# A minibinder for a Bdellovibrio VOC family protein

The target was a VOC family protein from Bdellovibrio.

Target sequence: MDFIGHISFSVSDFQKSLAFYDAVLGELGHQRMYTAASGAGWGRSVGREFFEIKKRVEKASAPSEGFHLAFHANKKEEVHRFYEQALKHGGRDNGAPGPRPDYGTDYYAAFVIDPDGYELEVKLFV

Starting minibinder: QEYVEIDLRELLDVEDPEFLERVFLEFRYVAADKLGLPPIPLTLTEDNTLVIDREQFEARFGDEAEAVIPEIEERLREIARRLQ

Predicted starting complex, target first:
């Protein structure tokens, strides 16, 4: 069992965020395991979702500068596909796939911003 | 018959969509723990129908699939009784 049970983001445009997270988390091997009117969750099994979004009536607001969520990838190809899918589905560039020597000689990552302004990273140690 | 569909309003004799969604969200943990559904996505529609892809459901349970449906219904009723 992972140390963090799950993480949940409030989102403004539920359908747009469903499509975004289906695309980016799907490249990392996570599937949407539940969908309801108030939210949805991704993981590898129902009831054990790692990541959720919650629909808000009001516009969602990303956390203060400095918030950051990093997902693990298993291959460089997943880092590239995550990044490409994010840009295709309403995300924004925040750092193209590549090595990050300031973080470590084996650190490989990409950075994107989701449709609500949440800063995301996908990374692996190569 | 592309889906297993369970109308929660009809099953539980409840109209309140917030209550029905709460039952659905609680059911996710029962599905994982008791019913052996870990790789099968669950959806609650805007009409409060629980929807499961029939092909995935039948692949998981084989010849036992139809017997799982009444068990799902009973678990939903149990959750609803507890939350009332």
């Amino acid at each position: 069992m992972d140390f963090i049970g799950h993480i949940s983001f409030s989102v403004s445009d539920f359908q747009k965020s469903l499509a975004f997270y289906d695309a980016v988390l799907g490249e990392l091997g996570h599937q949407r395991m539940y969908t309801a009117a108030s939210g949805a969750g991704w993981g590898r099994s129902v009831g054990r979702e790692f990541f959720e979004i919650k629909k808000r009536v009001e516009k969602a607001s990303a956390p203060s500068e400095g918030f950051h969520l990093a997902f693990h990838a298993n291959k460089k190809e997943e880092v590239h596909r995550f990044y490409e899918q994010a840009l295709k589905h309403g995300g924004r560039d925040n750092g193209a796939p590549g090595p990050r020597p300031d973080y470590g000689t084996d650190y490989y990552a990409a950075f994107v911003i989701d449709p609500d302004g949440y800063e995301l990273e996908v990374k692996l140690f190569v | 018959q592309e889906y297993v569909e369970i109308d929660l309003r009809e099953l539980l004799d409840v109209e309140d969509p917030e209550f029905l969604e709460r039952v659905f969200l609680e059911f996710r943990y029962v599905a994982a723990d008791k019913l052996g559904l870990p790789p099968i996505p669950l959806t609650l529609t805007e009409d409060n129908t629980l929807v499961i892809d029939r092909e995935q459901f039948e692949a998981r349970f084989g010849d036992e699939a139809e017997a799982v449906i009444p068990e799902i219904e009973e678990r939903l009723r149990e959750i609803a009784r507890r939350l009332q």

All the structures and outcomes here were computed rather than measured, so every effect on binding is a prediction that no experiment has tested.

## The second helix and the adjoining strand

We began with tryptophan in place of Glu21, on the binder's second helix. The glutamate lay against the target's Ala36, Ala37 and Ser38, hydrogen bonding to both the backbone and side chain of that serine. By the score, this candidate was far inferior to the start. The model could no longer place it reliably, probably because a bulky ring cannot accept the hydrogen bonds that a carboxylate can.

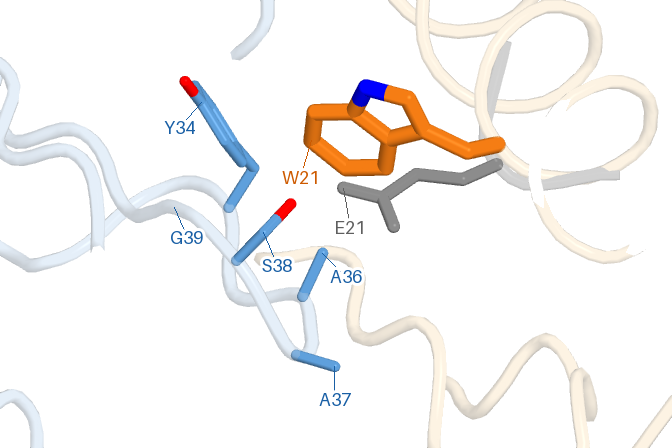
Tryptophan in place of Glu21 near the target's Ala36 to Ser38, with the old side chain gray, the new one orange and target residues blue. In every panel, a dashed line is a polar contact in that particular model; a bond that most other predictions lack is treated as absent in the text.

The next candidate had glycine in place of Asp13, proline in place of Tyr29, glutamate in place of Lys34 and valine in place of Ile69. Only Tyr29 had touched the target, at Gly47. The score was essentially unchanged, and we kept the start as the working design. None of the new residues made a lasting contact, which suggested that the tyrosine's contact was dispensable.

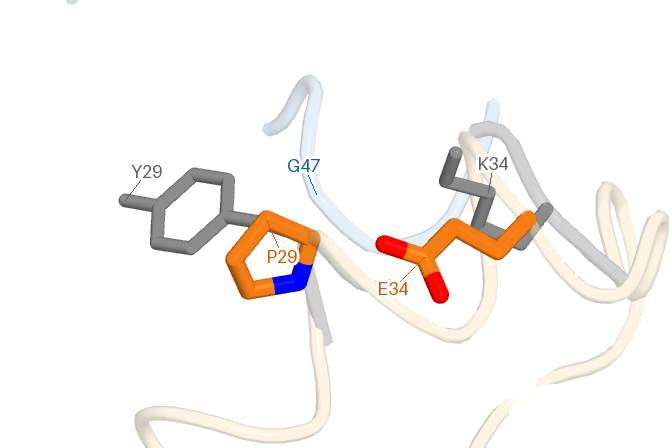
Proline in place of Tyr29 and glutamate in place of Lys34, with the target's Gly47.

Then came arginine in place of Glu21, glycine in place of Ala32, serine in place of Pro41 and isoleucine in place of Leu44. Besides Glu21's hold on the target's Ser38, Ala32 had grazed its Val46, Pro41 had rested on its Met33, and Leu44 had paired backbones with its Thr35 while touching Ala36. This candidate was inferior by the score, and its placement was uncertain. Losing the glutamate was a plausible cause, though any of the four mutations could have contributed.

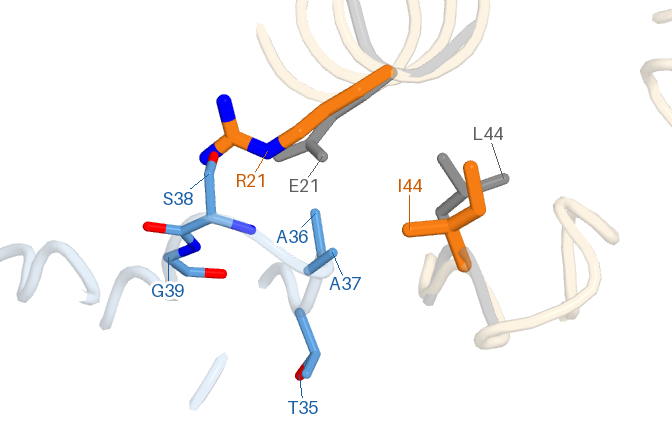
Arginine in place of Glu21 and isoleucine in place of Leu44, overlaid on the earlier pose beside the target's Thr35 to Gly39.

One helical turn beyond Glu21, we tried valine in place of Phe24, whose ring lay on the target's Tyr34 and Ala36. The score judged it far inferior, and no dependable binding mode emerged. Valine was probably too short to cover that patch, and its branched shape also suits a helix poorly.

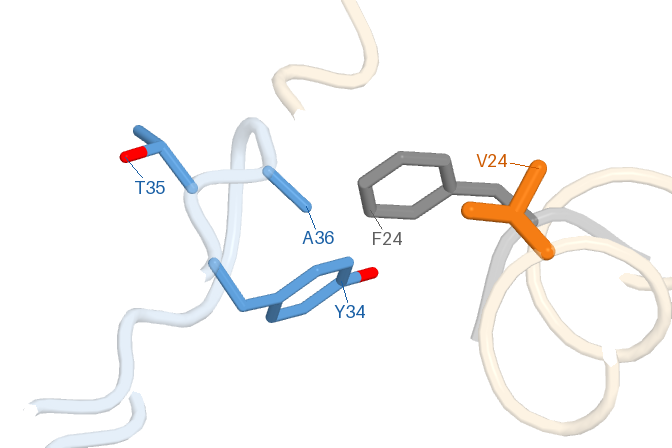
Valine in place of Phe24, with the target's Tyr34, Thr35 and Ala36.

Methionine in place of Phe24 followed, together with tyrosine in place of Pro41, glutamine in place of Leu42 and leucine in place of Thr43. The last three sat in or just before the binder's second strand. Pro41 touched the target's Met33, Thr43 touched its Thr35, and Leu42 made backbone hydrogen bonds to both while leaning on its Val46. The candidate was far inferior by the score and had no reliable position. With the aromatic contact and the strand altered together, no single mutation could be blamed.

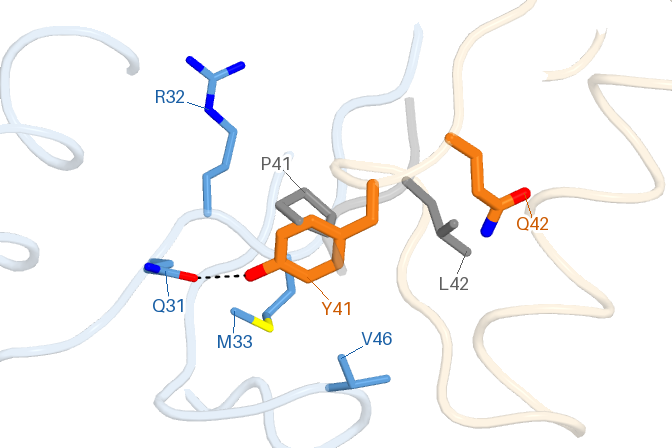
Tyrosine in place of Pro41 and glutamine in place of Leu42, with the target's Gln31 to Met33 and Val46.

## Facing the target's loop from Ser45 to Glu49

In the loop after the binder's second helix, we put glycine in place of Pro38. The proline had rested on the target's Ser45 and shared a backbone hydrogen bond with its Val46. This candidate was far superior by the score and became the working design. Gly38 kept the bond to Val46 and added one from its backbone to Ser45. Glycine has the backbone NH that proline lacks, and much more freedom, so it may have let the two loops fit together with less strain.

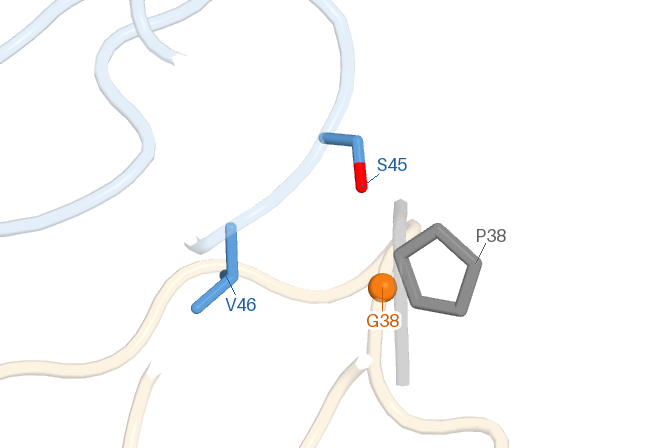
Glycine in place of Pro38, with the target's Ser45 and Val46.

On that background came valine in place of Leu25, phenylalanine in place of Arg28, glycine in place of Ala32 and valine in place of Ile40. Leu25 and Arg28 both lay on the target's Tyr34, and the arginine also touched its Val46 and formed a salt bridge with its Glu49. Ala32 and Ile40 made only glancing contacts. By the score, the result was far inferior.

Phe28 actually spread across the target's Met33, Tyr34, Val46, Gly47 and Glu49, with a backbone bond to Gly47, and the binder's Tyr29 gained hydrogen bonds to the target's Glu49 and Glu52. But the salt bridge was gone and Val25 no longer reached Tyr34. Broader contact apparently did not make up for what these mutations cost.

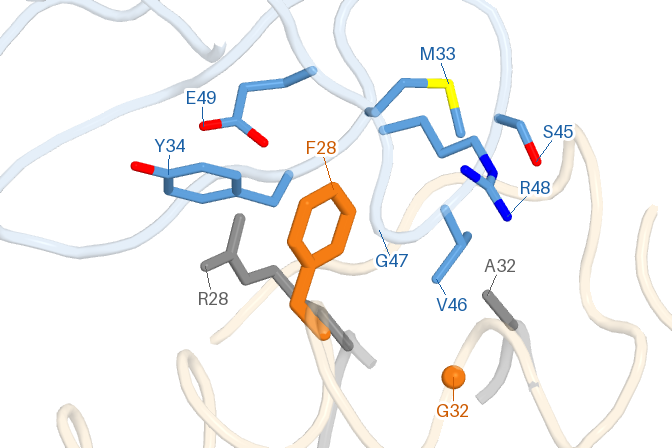
Phenylalanine in place of Arg28 and glycine in place of Ala32, with the target's Met33, Tyr34 and Ser45 to Glu49.

Next, methionine in place of Arg28 was tried alone, at that same meeting point of the target's Tyr34, Val46 and Glu49. It was inferior by the score. Methionine still packed against Tyr34 and Val46, and the binder's Tyr29 picked up a hydrogen bond to the target's Glu52, but the salt bridge vanished. Because the packing survived, this was our clearest hint that the positive charge mattered.

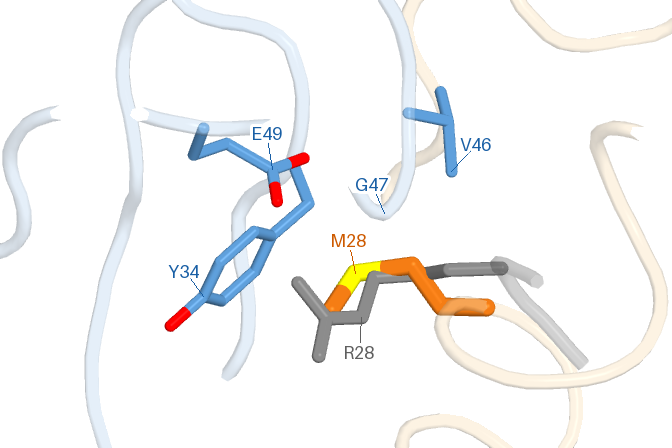
Methionine in place of Arg28, with the target's Tyr34, Val46, Gly47 and Glu49.

Another candidate combined arginine in place of Glu5, proline in place of Tyr29, glutamate in place of Asp33 and valine in place of Ile69. Tyr29 touched the target's Gly47, Asp33 formed a salt bridge with its Arg48, and the other two had no regular contact. The score found it superior, so all four mutations entered the working design. Glu33 kept the salt bridge, while Pro29 only brushed Gly47. The longer acid may have reached Arg48 more comfortably, but the contacts did not explain the gain, and no mutation was isolated.

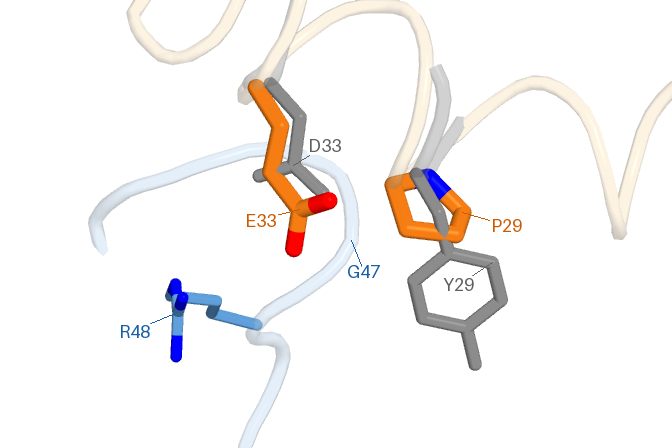
Glutamate in place of Asp33 and proline in place of Tyr29, with the target's Gly47 and Arg48.

We then tried asparagine in place of Leu25, tyrosine in place of Pro29, glutamate in place of Gly38 and methionine in place of Ile52. Leu25 lay on the target's Tyr34, Pro29 skimmed its Gly47, and Gly38 now bonded only to its Val46 backbone. The binder's Ile52 made no lasting contact. This combination was inferior by the score. Glu38 kept the backbone bond and rested on the target's Ser45, but Asn25 hardly reached Tyr34, and Tyr29 just grazed the target's His6 and Gly47. Weaker hydrophobic packing or a stiffer loop could have been responsible.

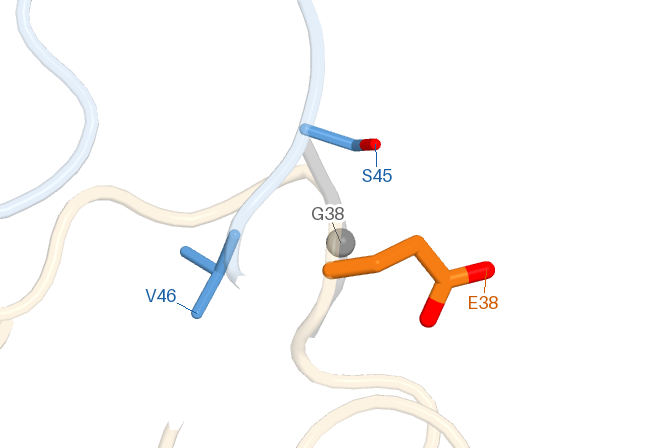
Glutamate in place of Gly38, with the target's Ser45 and Val46.

## The binding face and its surroundings

Leucine in place of Phe61 altered the binder's third helix, at a position with no regular target contact. The score hardly moved, and the working design stayed as it was. Leu61 also kept clear of the target, and although the binder's Pro29 settled closer on the target's Gly47, that brought no evident benefit.

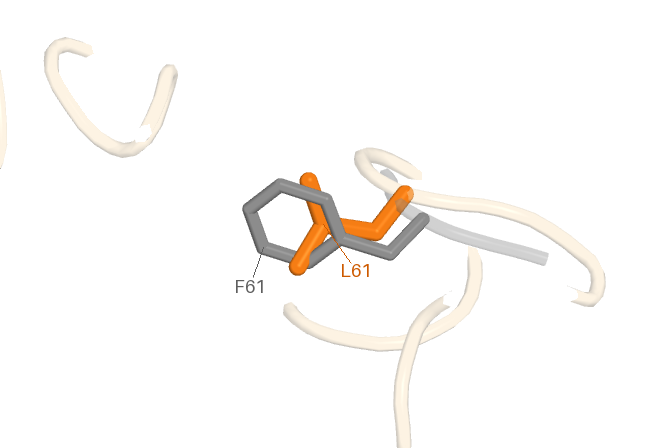
Leucine in place of Phe61, with no target residue near enough to draw.

Glutamate in place of Lys34 returned, this time alone, at a position on the second helix that did not engage the target. The candidate was level by the score and was set aside. The glutamate found no partner either, which probably explained why reversing the charge mattered so little.

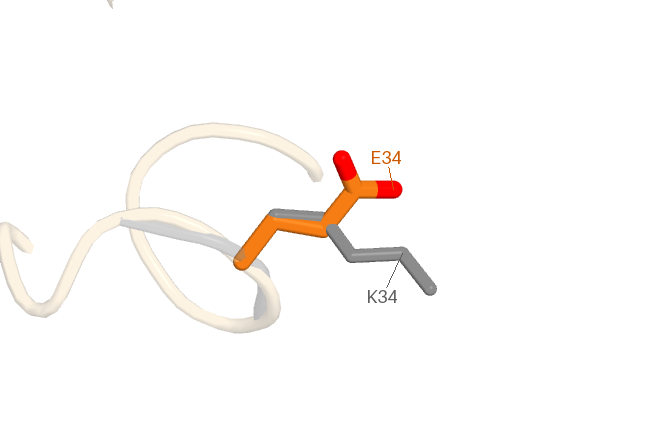
Glutamate in place of Lys34, with no target residue within drawing range.

Glycine in place of Asp13, a binder loop residue without a steady target contact, also had its own turn. It scored about the same and was not retained. The glycine made no contact, so extra flexibility here seemed irrelevant to the interface.

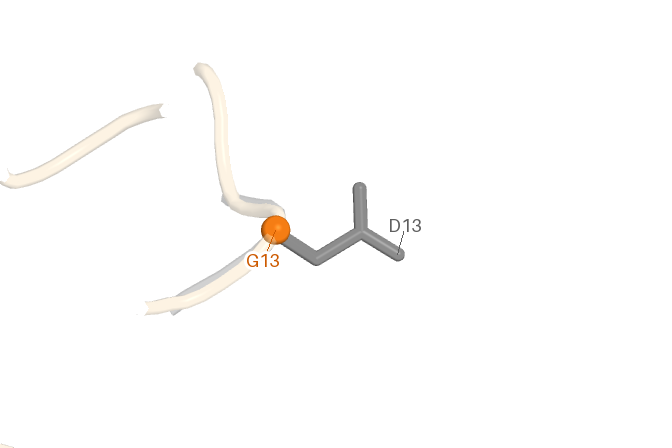
Glycine in place of Asp13, with no target residue close enough to show.

Now we had methionine in place of Glu21, glutamine in place of Arg28, glutamine in place of Leu37 and alanine in place of Leu42. Glu21 held the target's Ser38, and Arg28 by this stage bridged both its Glu49 and Glu52. Leu42 paired with the target's strand and packed on its Val46, which Leu37 grazed. Far inferior by the score, this candidate could not be placed with confidence. Removing two polar anchors while trimming a hydrophobic contact was probably too much at once.

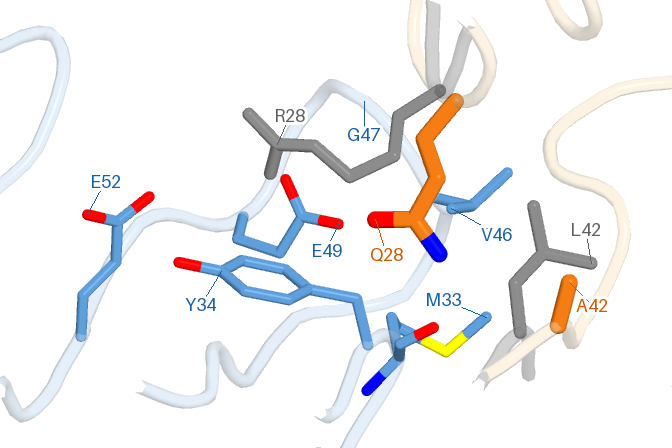
Glutamine in place of Arg28 and alanine in place of Leu42, overlaid on the earlier pose with the target's Met33, Tyr34, Val46, Gly47, Glu49 and Glu52.

Aspartate in place of Glu26 shortened a side chain on the second helix that had no steady partner on the target. The score showed no real difference, and we kept the glutamate. The aspartate likewise stayed out of the interface, with its charge unchanged.

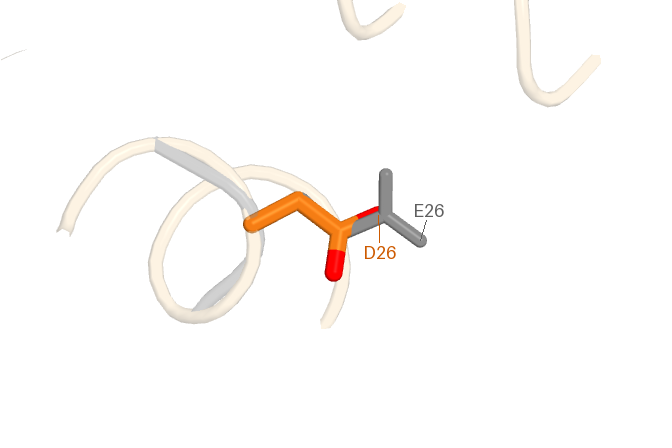
Aspartate in place of Glu26, with no target residue near enough to appear.

The following candidate carried asparagine in place of Arg28, serine in place of Ala32, histidine in place of Gly38 and tyrosine in place of Ile40. All four old residues met the target's Val46, Arg28 and Ala32 by packing, Gly38 through its backbone and Ile40 only lightly. The score rated it far inferior, and the model found no convincing arrangement. Asparagine could not replace the arginine's salt bridges, and the larger residues may have crowded the target's loop.

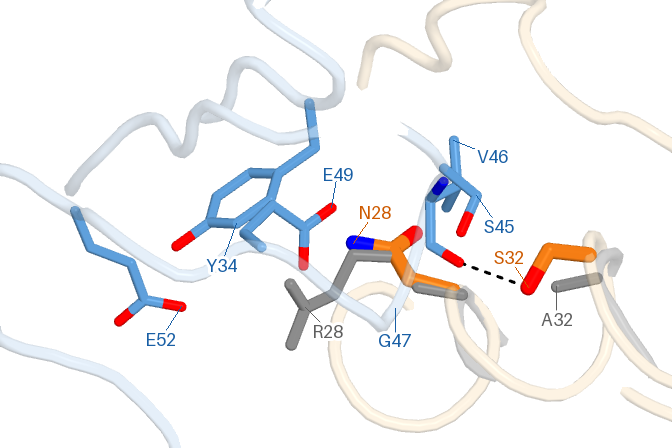
Asparagine in place of Arg28 and serine in place of Ala32, with the target's Tyr34, Ser45 to Gly47, Glu49 and Glu52.

Asparagine in place of Arg28 also came with valine in place of Pro41, methionine in place of Leu42 and tyrosine in place of Thr43. Those three had lined the target's strand at Gln31, Met33 and Thr35. This candidate, too, was far inferior by the score and lacked a trustworthy position. Since the arginine's charge was lost as well, we could not tell how much the strand mutations cost.

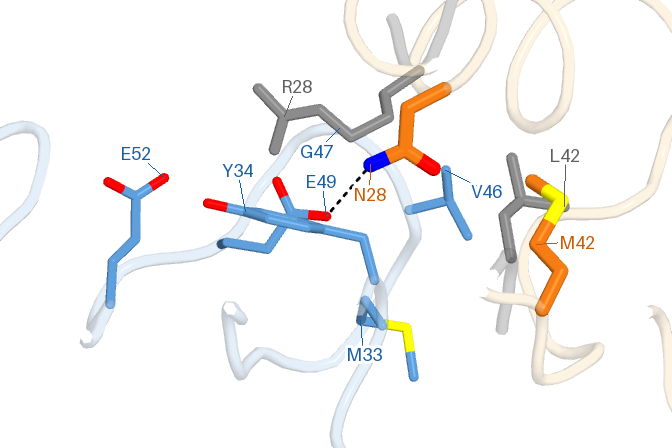
Asparagine in place of Arg28 and methionine in place of Leu42, with the target's Met33, Tyr34, Val46, Gly47, Glu49 and Glu52.

Lysine in place of Glu10 reversed a charge on the binder's first helix, where the glutamate had no regular target contact. By the score it was comparable, and it was not adopted. The lysine found no partner on the target, consistent with the lack of effect.

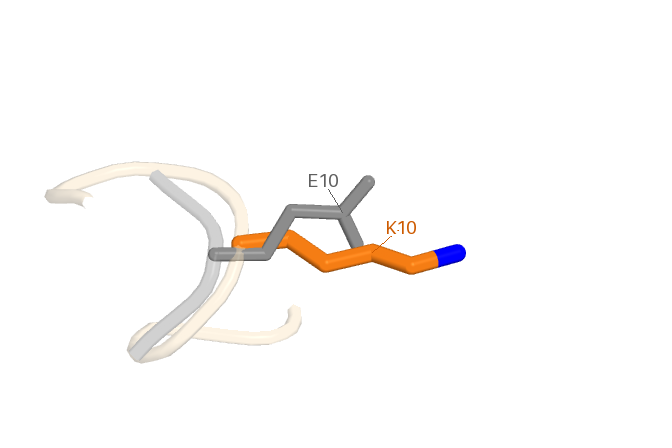
Lysine in place of Glu10, with no target residue close enough to draw.

## The whole interface

The best design carried Gly38 together with Arg5, Pro29, Glu33 and Val69. It was far superior to the start by the score, and its interface was predicted with confidence.

Final minibinder: QEYVRIDLRELLDVEDPEFLERVFLEFRPVAAEKLGLGPIPLTLTEDNTLVIDREQFEARFGDEAEAVVPEIEERLREIARRLQ

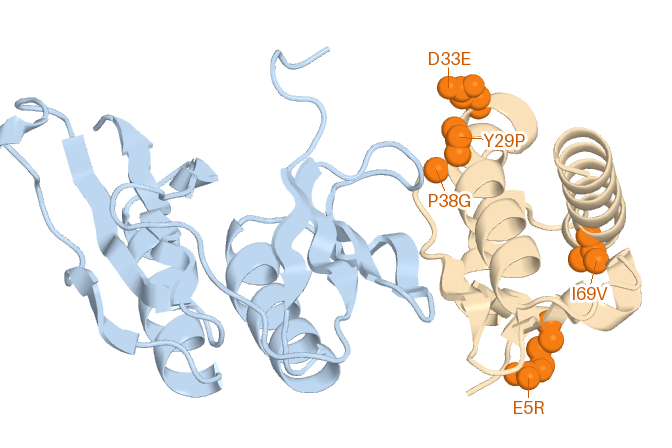
The whole final complex, with the target pale blue, the binder pale orange and the side chains that differ from the start as orange spheres.

So what did this target want? Along the binder's second helix, the predictions favored a hydrogen bond acceptor, Glu21, at the target's Ser38, and large hydrophobic side chains, Phe24 and Leu25, over its Tyr34. They favored the long, positive Arg28 against the target's Glu49 and Glu52. Small Ala32 sat on the target's Val46, and acidic Glu33 met its Arg48. Single mutations supported the choices at 21, 24 and 28, while the others were changed only in groups.

Beyond the helix, the predictions favored glycine at binder position 38, its backbone bonded to the target's Val46. Every retained design also paired the backbones of its Leu42 and Leu44 with the target's strand at Met33 and Thr35, with Pro41, Leu42 and Thr43 packing alongside.

The changes to avoid, on these predictions, were a bulky ring at binder position 21, a small side chain at 24, a neutral one at 28 and proline at 38, while single mutations away from the interface offered little either way.